# A helical minibinder against a phage gp6-like connector protein

The target is a phage gp6-like head-tail connector protein from Clostridia: MAYATYDFYQESFGGNAISQADFDRFAKRASEYLDLVTHGRAAFYWDDEDLVKKACCAVAEAIKINEEGGGVVAESVGKITRNYAAGITNTPNEEERLSIAVCRYLLPTGLLYLGV

The starting binder has 79 residues: SRARLEGLSSALVERILAIIKNAGNLSPKTVQDQIFAAMEETLALVPEGERAEVLRIFGEKLGEAAEAFKRYVRRIKAQ

Predicted starting complex, target first:
Amino acid sequence: MAYATYDFYQESFGGNAISQADFDRFAKRASEYLDLVTHGRAAFYWDDEDLVKKACCAVAEAIKINEEGGGVVAESVGKITRNYAAGITNTPNEEERLSIAVCRYLLPTGLLYLGV
Amino acid sequence: SRARLEGLSSALVERILAIIKNAGNLSPKTVQDQIFAAMEETLALVPEGERAEVLRIFGEKLGEAAEAFKRYVRRIKAQ
Repeated sequence: MAYATYDFYQESFGGNAISQADFDRFAKRASEYLDLVTHGRAAFYWDDEDLVKKACCAVAEAIKINEEGGGVVAESVGKITRNYAAGITNTPNEEERLSIAVCRYLLPTGLLYLGV
Repeated sequence: SRARLEGLSSALVERILAIIKNAGNLSPKTVQDQIFAAMEETLALVPEGERAEVLRIFGEKLGEAAEAFKRYVRRIKAQ
């Protein structure tokens, strides 16, 4: 289950980079990433529910860009992509793209502060 | 093992539901902070190499607790 639906993506986020046929798989991966970086807290954010949904859409687009060559210039170093068994492994540029997408919507929420 | 991580996740669900059930009229922020504290305590029991897996299990199992919290928030806002 993903934090955002295709209807929200198209109508509220205004996204057009992901087709309806592909949206659910990118949104699911985006939702897993949000759970990773928020320690699962995104599911309990209530103050402005659209922020988590927009973060999901933005990360989904960033993941699609990463798959389509944004970070794949290093196909000659495909070893990085073969580390999937330990989880999704991104290059520094790919991870930066995901981080920017997350921070755009979640920085004001406090969900990214993991505290001591 | 996966069975241990699922057990931790189920225990966390029960803790969160209990926090919500016992919240009375506490502000949504206060209840959320208690929920977040419970989640971090559970994660502290998980070796770093297993944290990605337990967070995926959270995504599978915490839906009921998240909906319970949203119902709580709606009740407080209606007052």

The site runs from target Leu36, through the loop at His39 and Gly40 and a short helix carrying Arg41, Ala43 and Phe44, into the loop holding Trp46. Binder helices 2 and 3 cover this stretch, while helix 1 contributes Ile16 against target Phe44. All structures here are modeled, and every effect on binding is a prediction rather than a measurement.

Mutations are always in the binder. Each variant is compared with the template, the best design up to that point.

## The edges of the site and the surface around target Arg41

Ala52Glu + Lys70Arg ranks better and becomes the template. On helix 3, Glu52 rests against target Leu36, which alanine only grazed, while Arg70, like the lysine, just brushes target Ala43 and Glu49. Binder Gln32 also moves its hydrogen bond from the backbone of target Phe44 to that of Trp46, so the gain has several possible sources.

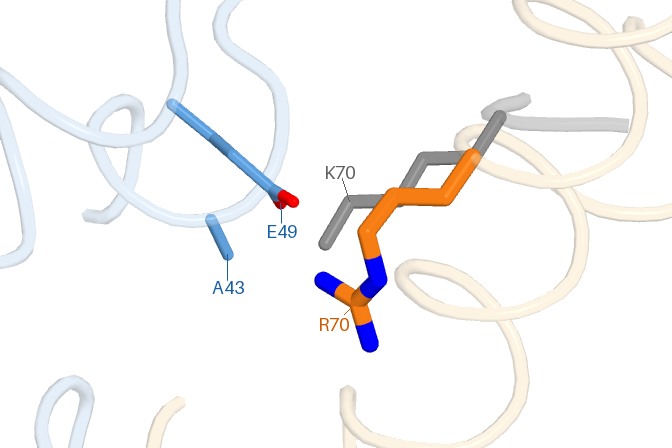
Lys70Arg near target Ala43 and Glu49, with the old side chain gray, the new one orange and target residues blue. These views use one predicted model apiece and draw its polar contacts as dashes; the text follows the consensus of the predictions, so the two can differ.

With Phe36Trp + Leu55Arg, computed binding goes down sharply. On helix 2, Phe36 lies against target Arg41, Phe44 and Leu111; tryptophan trades Phe44 for Tyr45 and bonds to the Arg41 backbone. On helix 3, Arg55 hydrogen-bonds to target His39 but gives up leucine's contact with Leu36. The new bonds apparently cannot make up for the disturbed nonpolar fit.

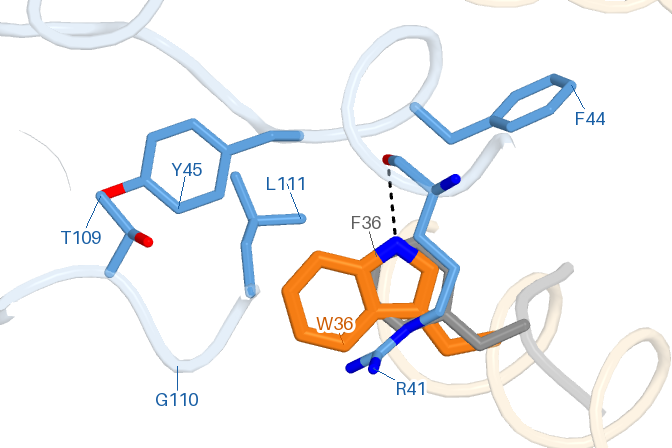
Phe36Trp among target Arg41, Phe44, Tyr45 and Leu111.

Met39Ile + Lys77Arg is computed to be favorable, and both mutations are kept. The branched Ile39 on helix 2 meets target Arg41, whereas methionine covered Gly40 and Phe44. Near the end of helix 3, Arg77 exchanges lysine's salt bridge with target Asp47 for a hydrogen bond to the Trp46 backbone. Either change could be responsible.

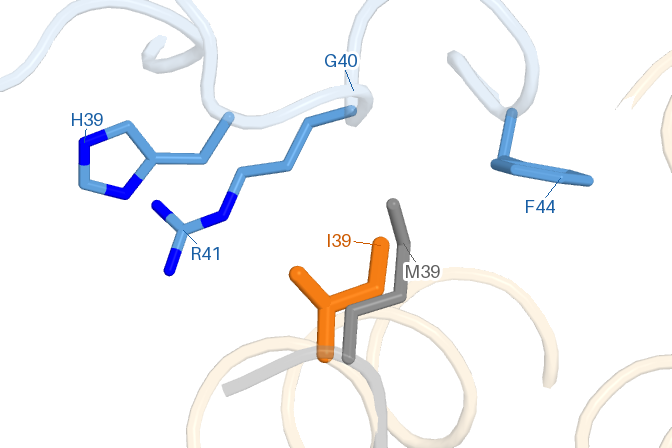
Met39Ile beside target His39, Gly40, Arg41 and Phe44.

## Helix 3 and the aromatic contacts

Gly49Glu + Val54Tyr + Ile76Met gives a better predicted binder, which becomes the template. None of these helix 3 positions touches the target consistently, before or after. Binder Ile39 adds contacts with target His39 and Phe44, and binder Glu40 gains a hydrogen bond to that histidine, suggesting an indirect effect.

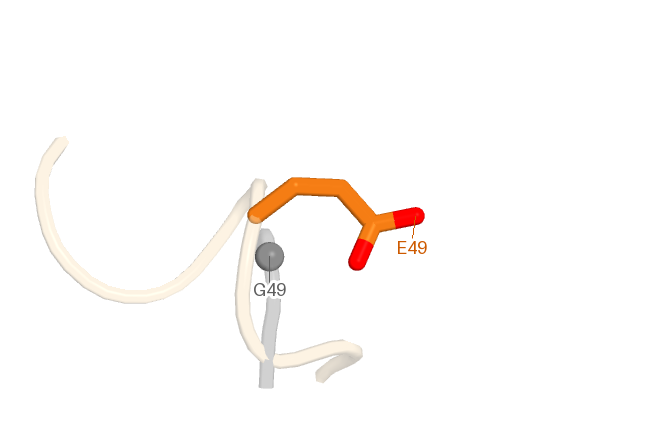
Gly49Glu, with no target residue near enough to draw.

Phe69Val + Arg77Gln ranks worse. Phe69 on helix 3 spans target Phe44 and Trp46, but valine reaches only Phe44. In this template Arg77 holds both the target's Trp46 backbone and Asp47, and the shorter, neutral glutamine holds neither. Both mutations plausibly loosen the same loop contact.

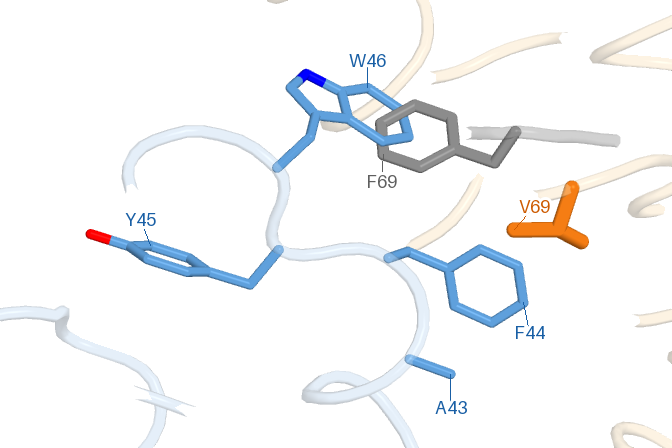
Phe69Val facing target Ala43, Phe44, Tyr45 and Trp46.

Computed binding goes down with Phe36Val + Leu43Val, both on helix 2. Val43 preserves leucine's contact with target His39, but Val36 keeps only target Arg41, losing Phe44 and Leu111. The missing ring is the likelier cause.

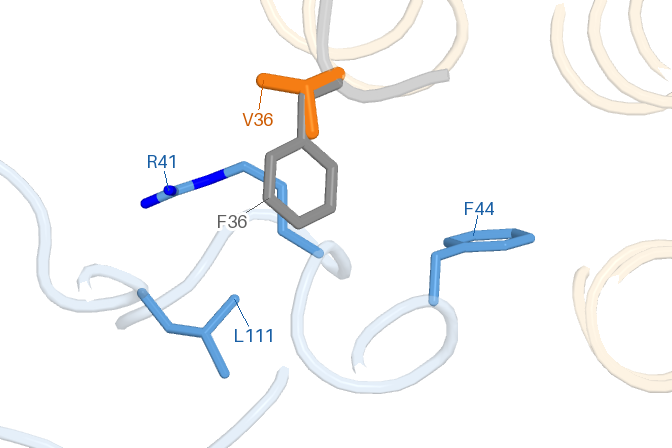
Phe36Val with target Arg41, Phe44 and Leu111.

## The middle of the interface

Ile39Glu + Ala66Met ranks about the same, so the template stays. Glu39 still lies against target Arg41 and Phe44 but leaves His39, and binder Glu40 loses its hydrogen bonds to target His39 and Tyr113. On helix 3, Met66 gives up target Phe44 and reaches Met1 and Tyr3. Gains and losses may cancel.

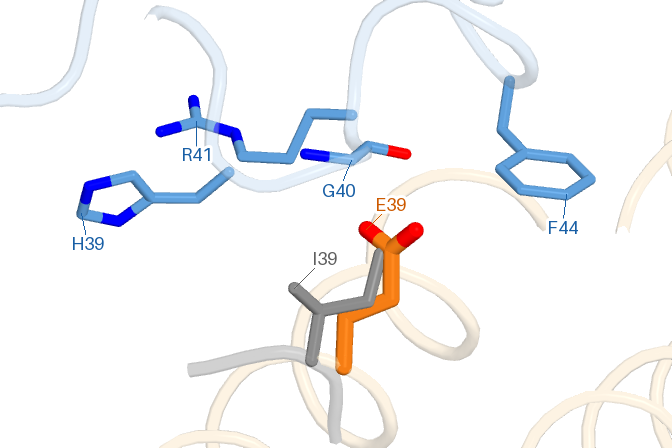
Ile39Glu beside target His39, Gly40, Arg41 and Phe44.

Ile20Val + Glu52Ala + Leu62Gln leaves computed binding essentially unchanged and is not kept. Gln62 on helix 3 replaces packing against target Ala43 with a hydrogen bond to Tyr3, while position 20 on helix 1 stays off the interface. Ala52 largely withdraws from target Leu36, suggesting that the glutamate's contact is dispensable.

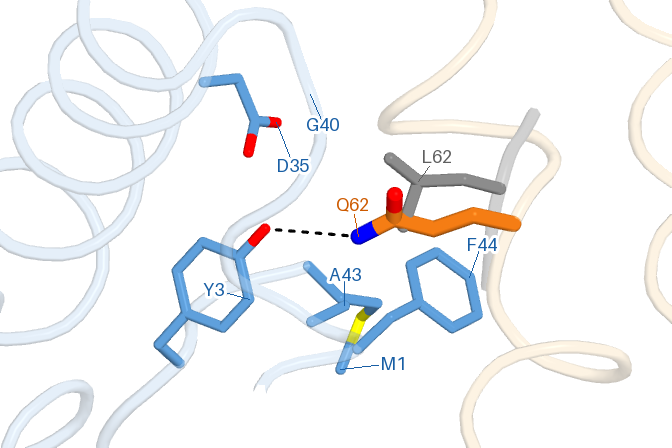
Leu62Gln near target Met1, Tyr3, Ala43 and Phe44.

Phe36Val + Ala66Leu + Phe69Asn is a far poorer predicted binder. All three original residues touch target Phe44, and removing both rings while enlarging the alanine may spoil that fit. The variant cannot be placed reliably on the target, so its contacts are unknown.

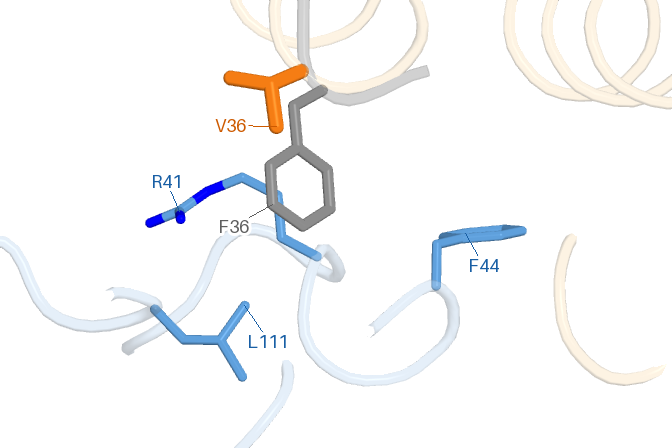
Phe36Val laid onto the template's pose, beside target Arg41, Phe44 and Leu111.

## The target's Trp46 loop and the flank of helix 3

Lys29Trp + Gln32Glu + Val73Leu is computed to be strongly unfavorable. In the template, Lys29 and Gln32 on helix 2 lean on target Trp46, and binder Val73 grazes it. The binder now shifts, and none of the three positions keeps a lasting contact. Glutamate lacks glutamine's hydrogen-bond donor, which may contribute.

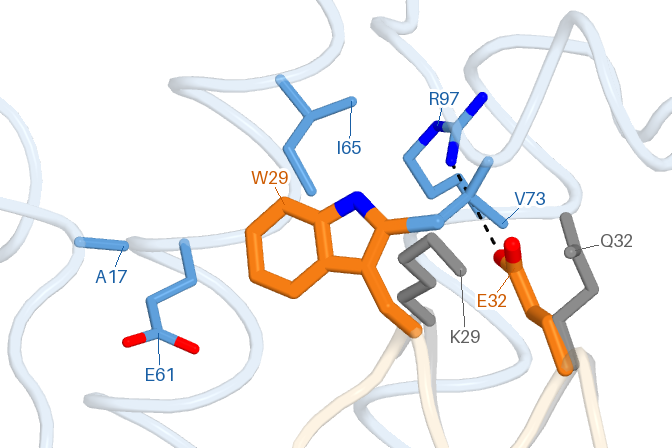
Gln32Glu + Lys29Trp, with the template laid onto the variant's pose, near target Ala17, Glu61, Ile65, Val73 and Arg97.

Gly59His + Ala66Gln ranks about level with the template and is set aside. Where glycine on helix 3 hardly reached target Asp35, histidine hydrogen-bonds to it and contacts target Ser31 and Glu32. Gln66 keeps target Ala43 but loses Phe44, perhaps offsetting the wider footprint.

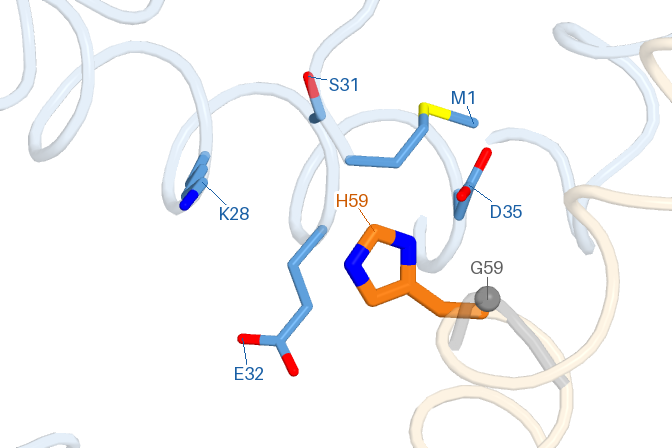
Gly59His near target Ser31, Glu32 and Asp35.

For Phe36Asn + Ala66Met, computed binding goes down. Met66 again trades target Phe44 for Met1 and Tyr3, while the small, polar Asn36 loses target Phe44 and Leu111. Since Met66 is tolerated alongside Glu39, suspicion falls on position 36.

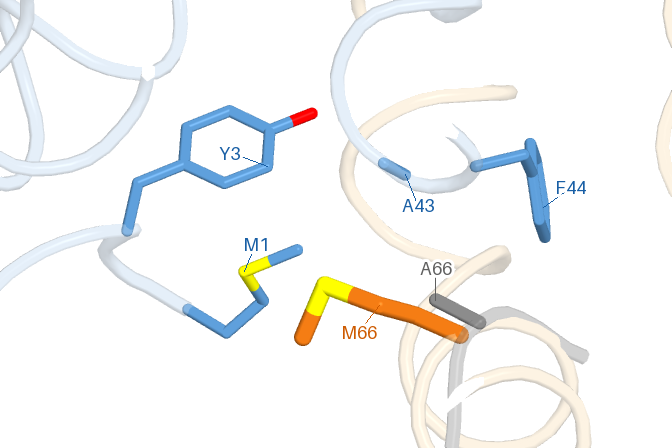
Ala66Met among target Met1, Tyr3, Ala43 and Phe44.

Arg51His + Ala65Met, both on helix 3, ranks worse. His51 loses only a glancing contact with target His39, and Met65 meets target Phe44 as alanine did. These contacts explain little, but binder Lys29 and Gln32 both release target Trp46, so the added bulk may reseat the binder.

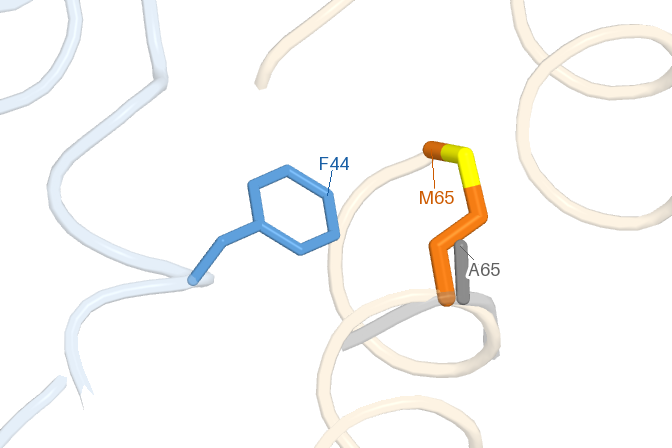
Ala65Met against target Phe44.

## Along the target from His39 to Trp46

Phe36Gln + Leu55Thr makes a much poorer predicted binder. Gln36 hydrogen-bonds to the backbone of target Arg41 but loses Phe44 and Leu111. Thr55 keeps leucine's partners and bonds to target His39, while binder Glu40 loses its own bond there. Polar contacts again seem a poor exchange for hydrophobic packing.

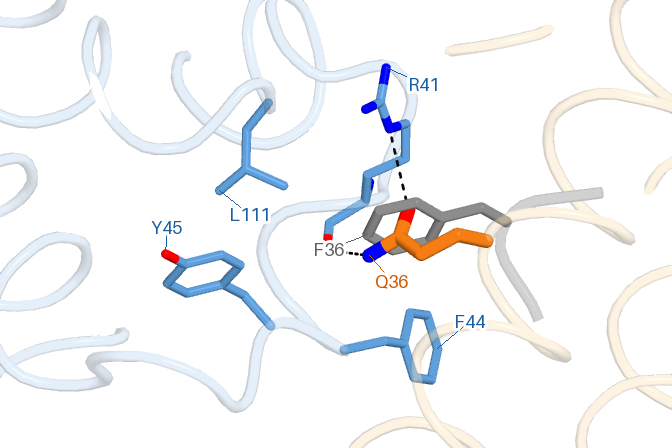
Phe36Gln among target Arg41, Phe44, Tyr45 and Leu111.

Computed binding falls steeply with Gln32Met + Glu40Asn. Met32 lies against target Tyr45 and Trp46 without glutamine's bond to the backbone. Asn40 forfeits the salt bridge to target Arg41 and the hydrogen bonds to His39 and Tyr113, probably because it is shorter and uncharged.

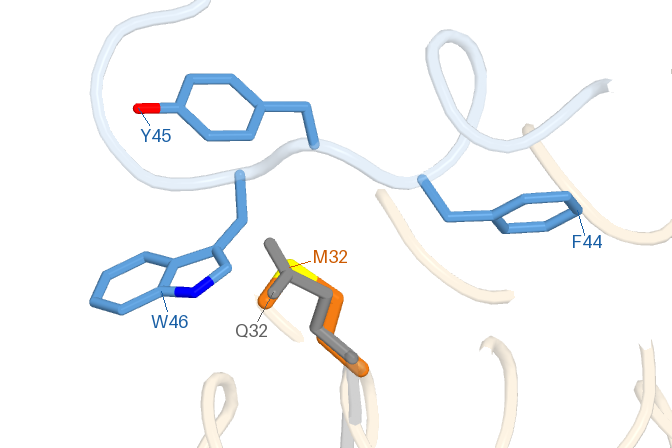
Gln32Met beside target Phe44, Tyr45 and Trp46.

Ile16Tyr + Arg70His + Arg77His ranks far worse. Tyr16 still meets target Phe44, and His70 gains a hydrogen bond to the backbone of target Ala43. His77 rests on target Trp46 but loses arginine's backbone bond and its salt bridge to Asp47. That loss, or the bulk of Tyr16, may outweigh the new bond.

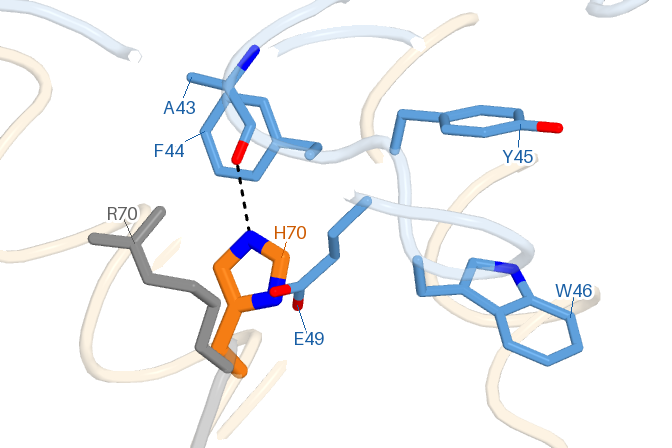
Arg70His near target Ala43, Phe44, Trp46 and Glu49.

Phe36Met + Glu40Ile is computed to be highly unfavorable. Met36 retains target Arg41 and Phe44 but misses Leu111. Ile40 touches target Arg41, yet cannot pair with its charge or replace glutamate's hydrogen bonds. Hydrophobicity alone appears insufficient here.

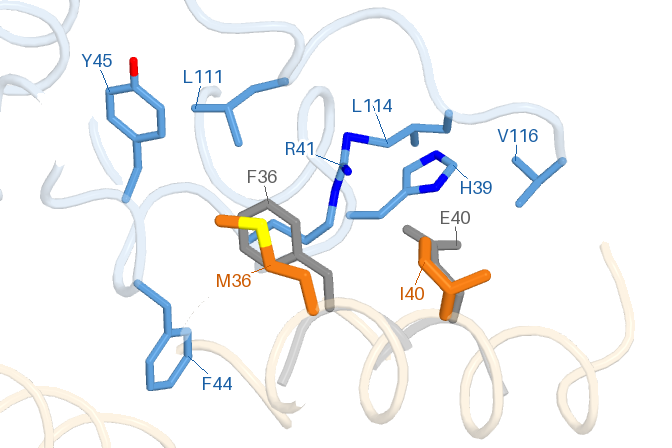
Phe36Met + Glu40Ile with target His39, Arg41, Phe44 and Leu111.

With Leu55Ala + Ala66Val, computed binding goes far down. Ala55 keeps target Leu36 but no longer reaches His39, and Val66 keeps target Phe44 but loses Ala43. Binder Gln32 and Glu40 also lose hydrogen bonds, suggesting that altered packing on helix 3 carries over to helix 2.

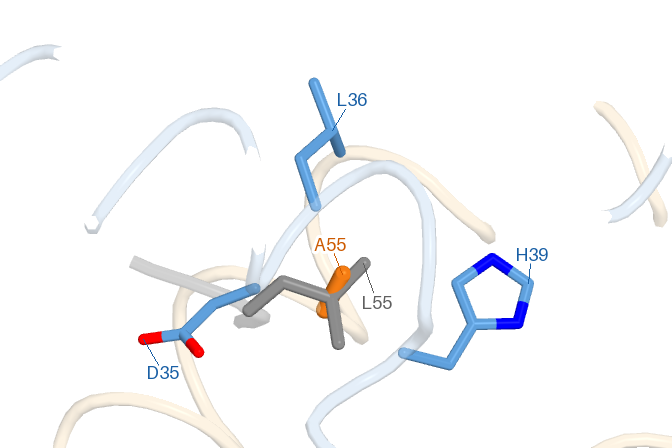
Leu55Ala beside target Asp35, Leu36 and His39.

## The whole interface

The best design carries Met39Ile + Gly49Glu + Ala52Glu + Val54Tyr + Lys70Arg + Ile76Met + Lys77Arg. It ranks far better than the start, and its interface is predicted with confidence.

Its sequence is: SRARLEGLSSALVERILAIIKNAGNLSPKTVQDQIFAAIEETLALVPEEEREEYLRIFGEKLGEAAEAFRRYVRRMRAQ

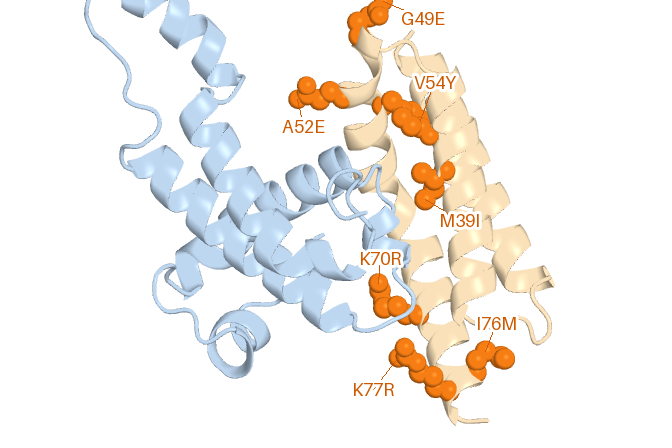
The final complex, with the target pale blue, the binder pale orange and side chains that differ from the start as orange spheres.

Because mutations always come in groups, preferences at single positions are inferences. The predictions favor a hydrophobic cradle for target Phe44, built from binder Ile16, Ile35, Phe36, Ile39, Ala65, Ala66 and Phe69. Phenylalanine at 36 has the most support, since every variant that replaces it ranks worse. Leucine is favored at 55, bridging target Leu36 and His39.

Around this core, the predictions favor specific polar side chains: glutamate at 40 for target Arg41, glutamine at 32 for the target's Trp46 backbone, and arginine at 77 for that backbone and Asp47. Binder positions 39, 52, 59 and 62 allow some variation, and 66 accepts methionine or glutamine in some combinations. The predictions argue against shrinking Phe36 or Phe69, removing the charge at 40 or 77, and trading hydrophobic packing at 36 and 55 for extra hydrogen bonds.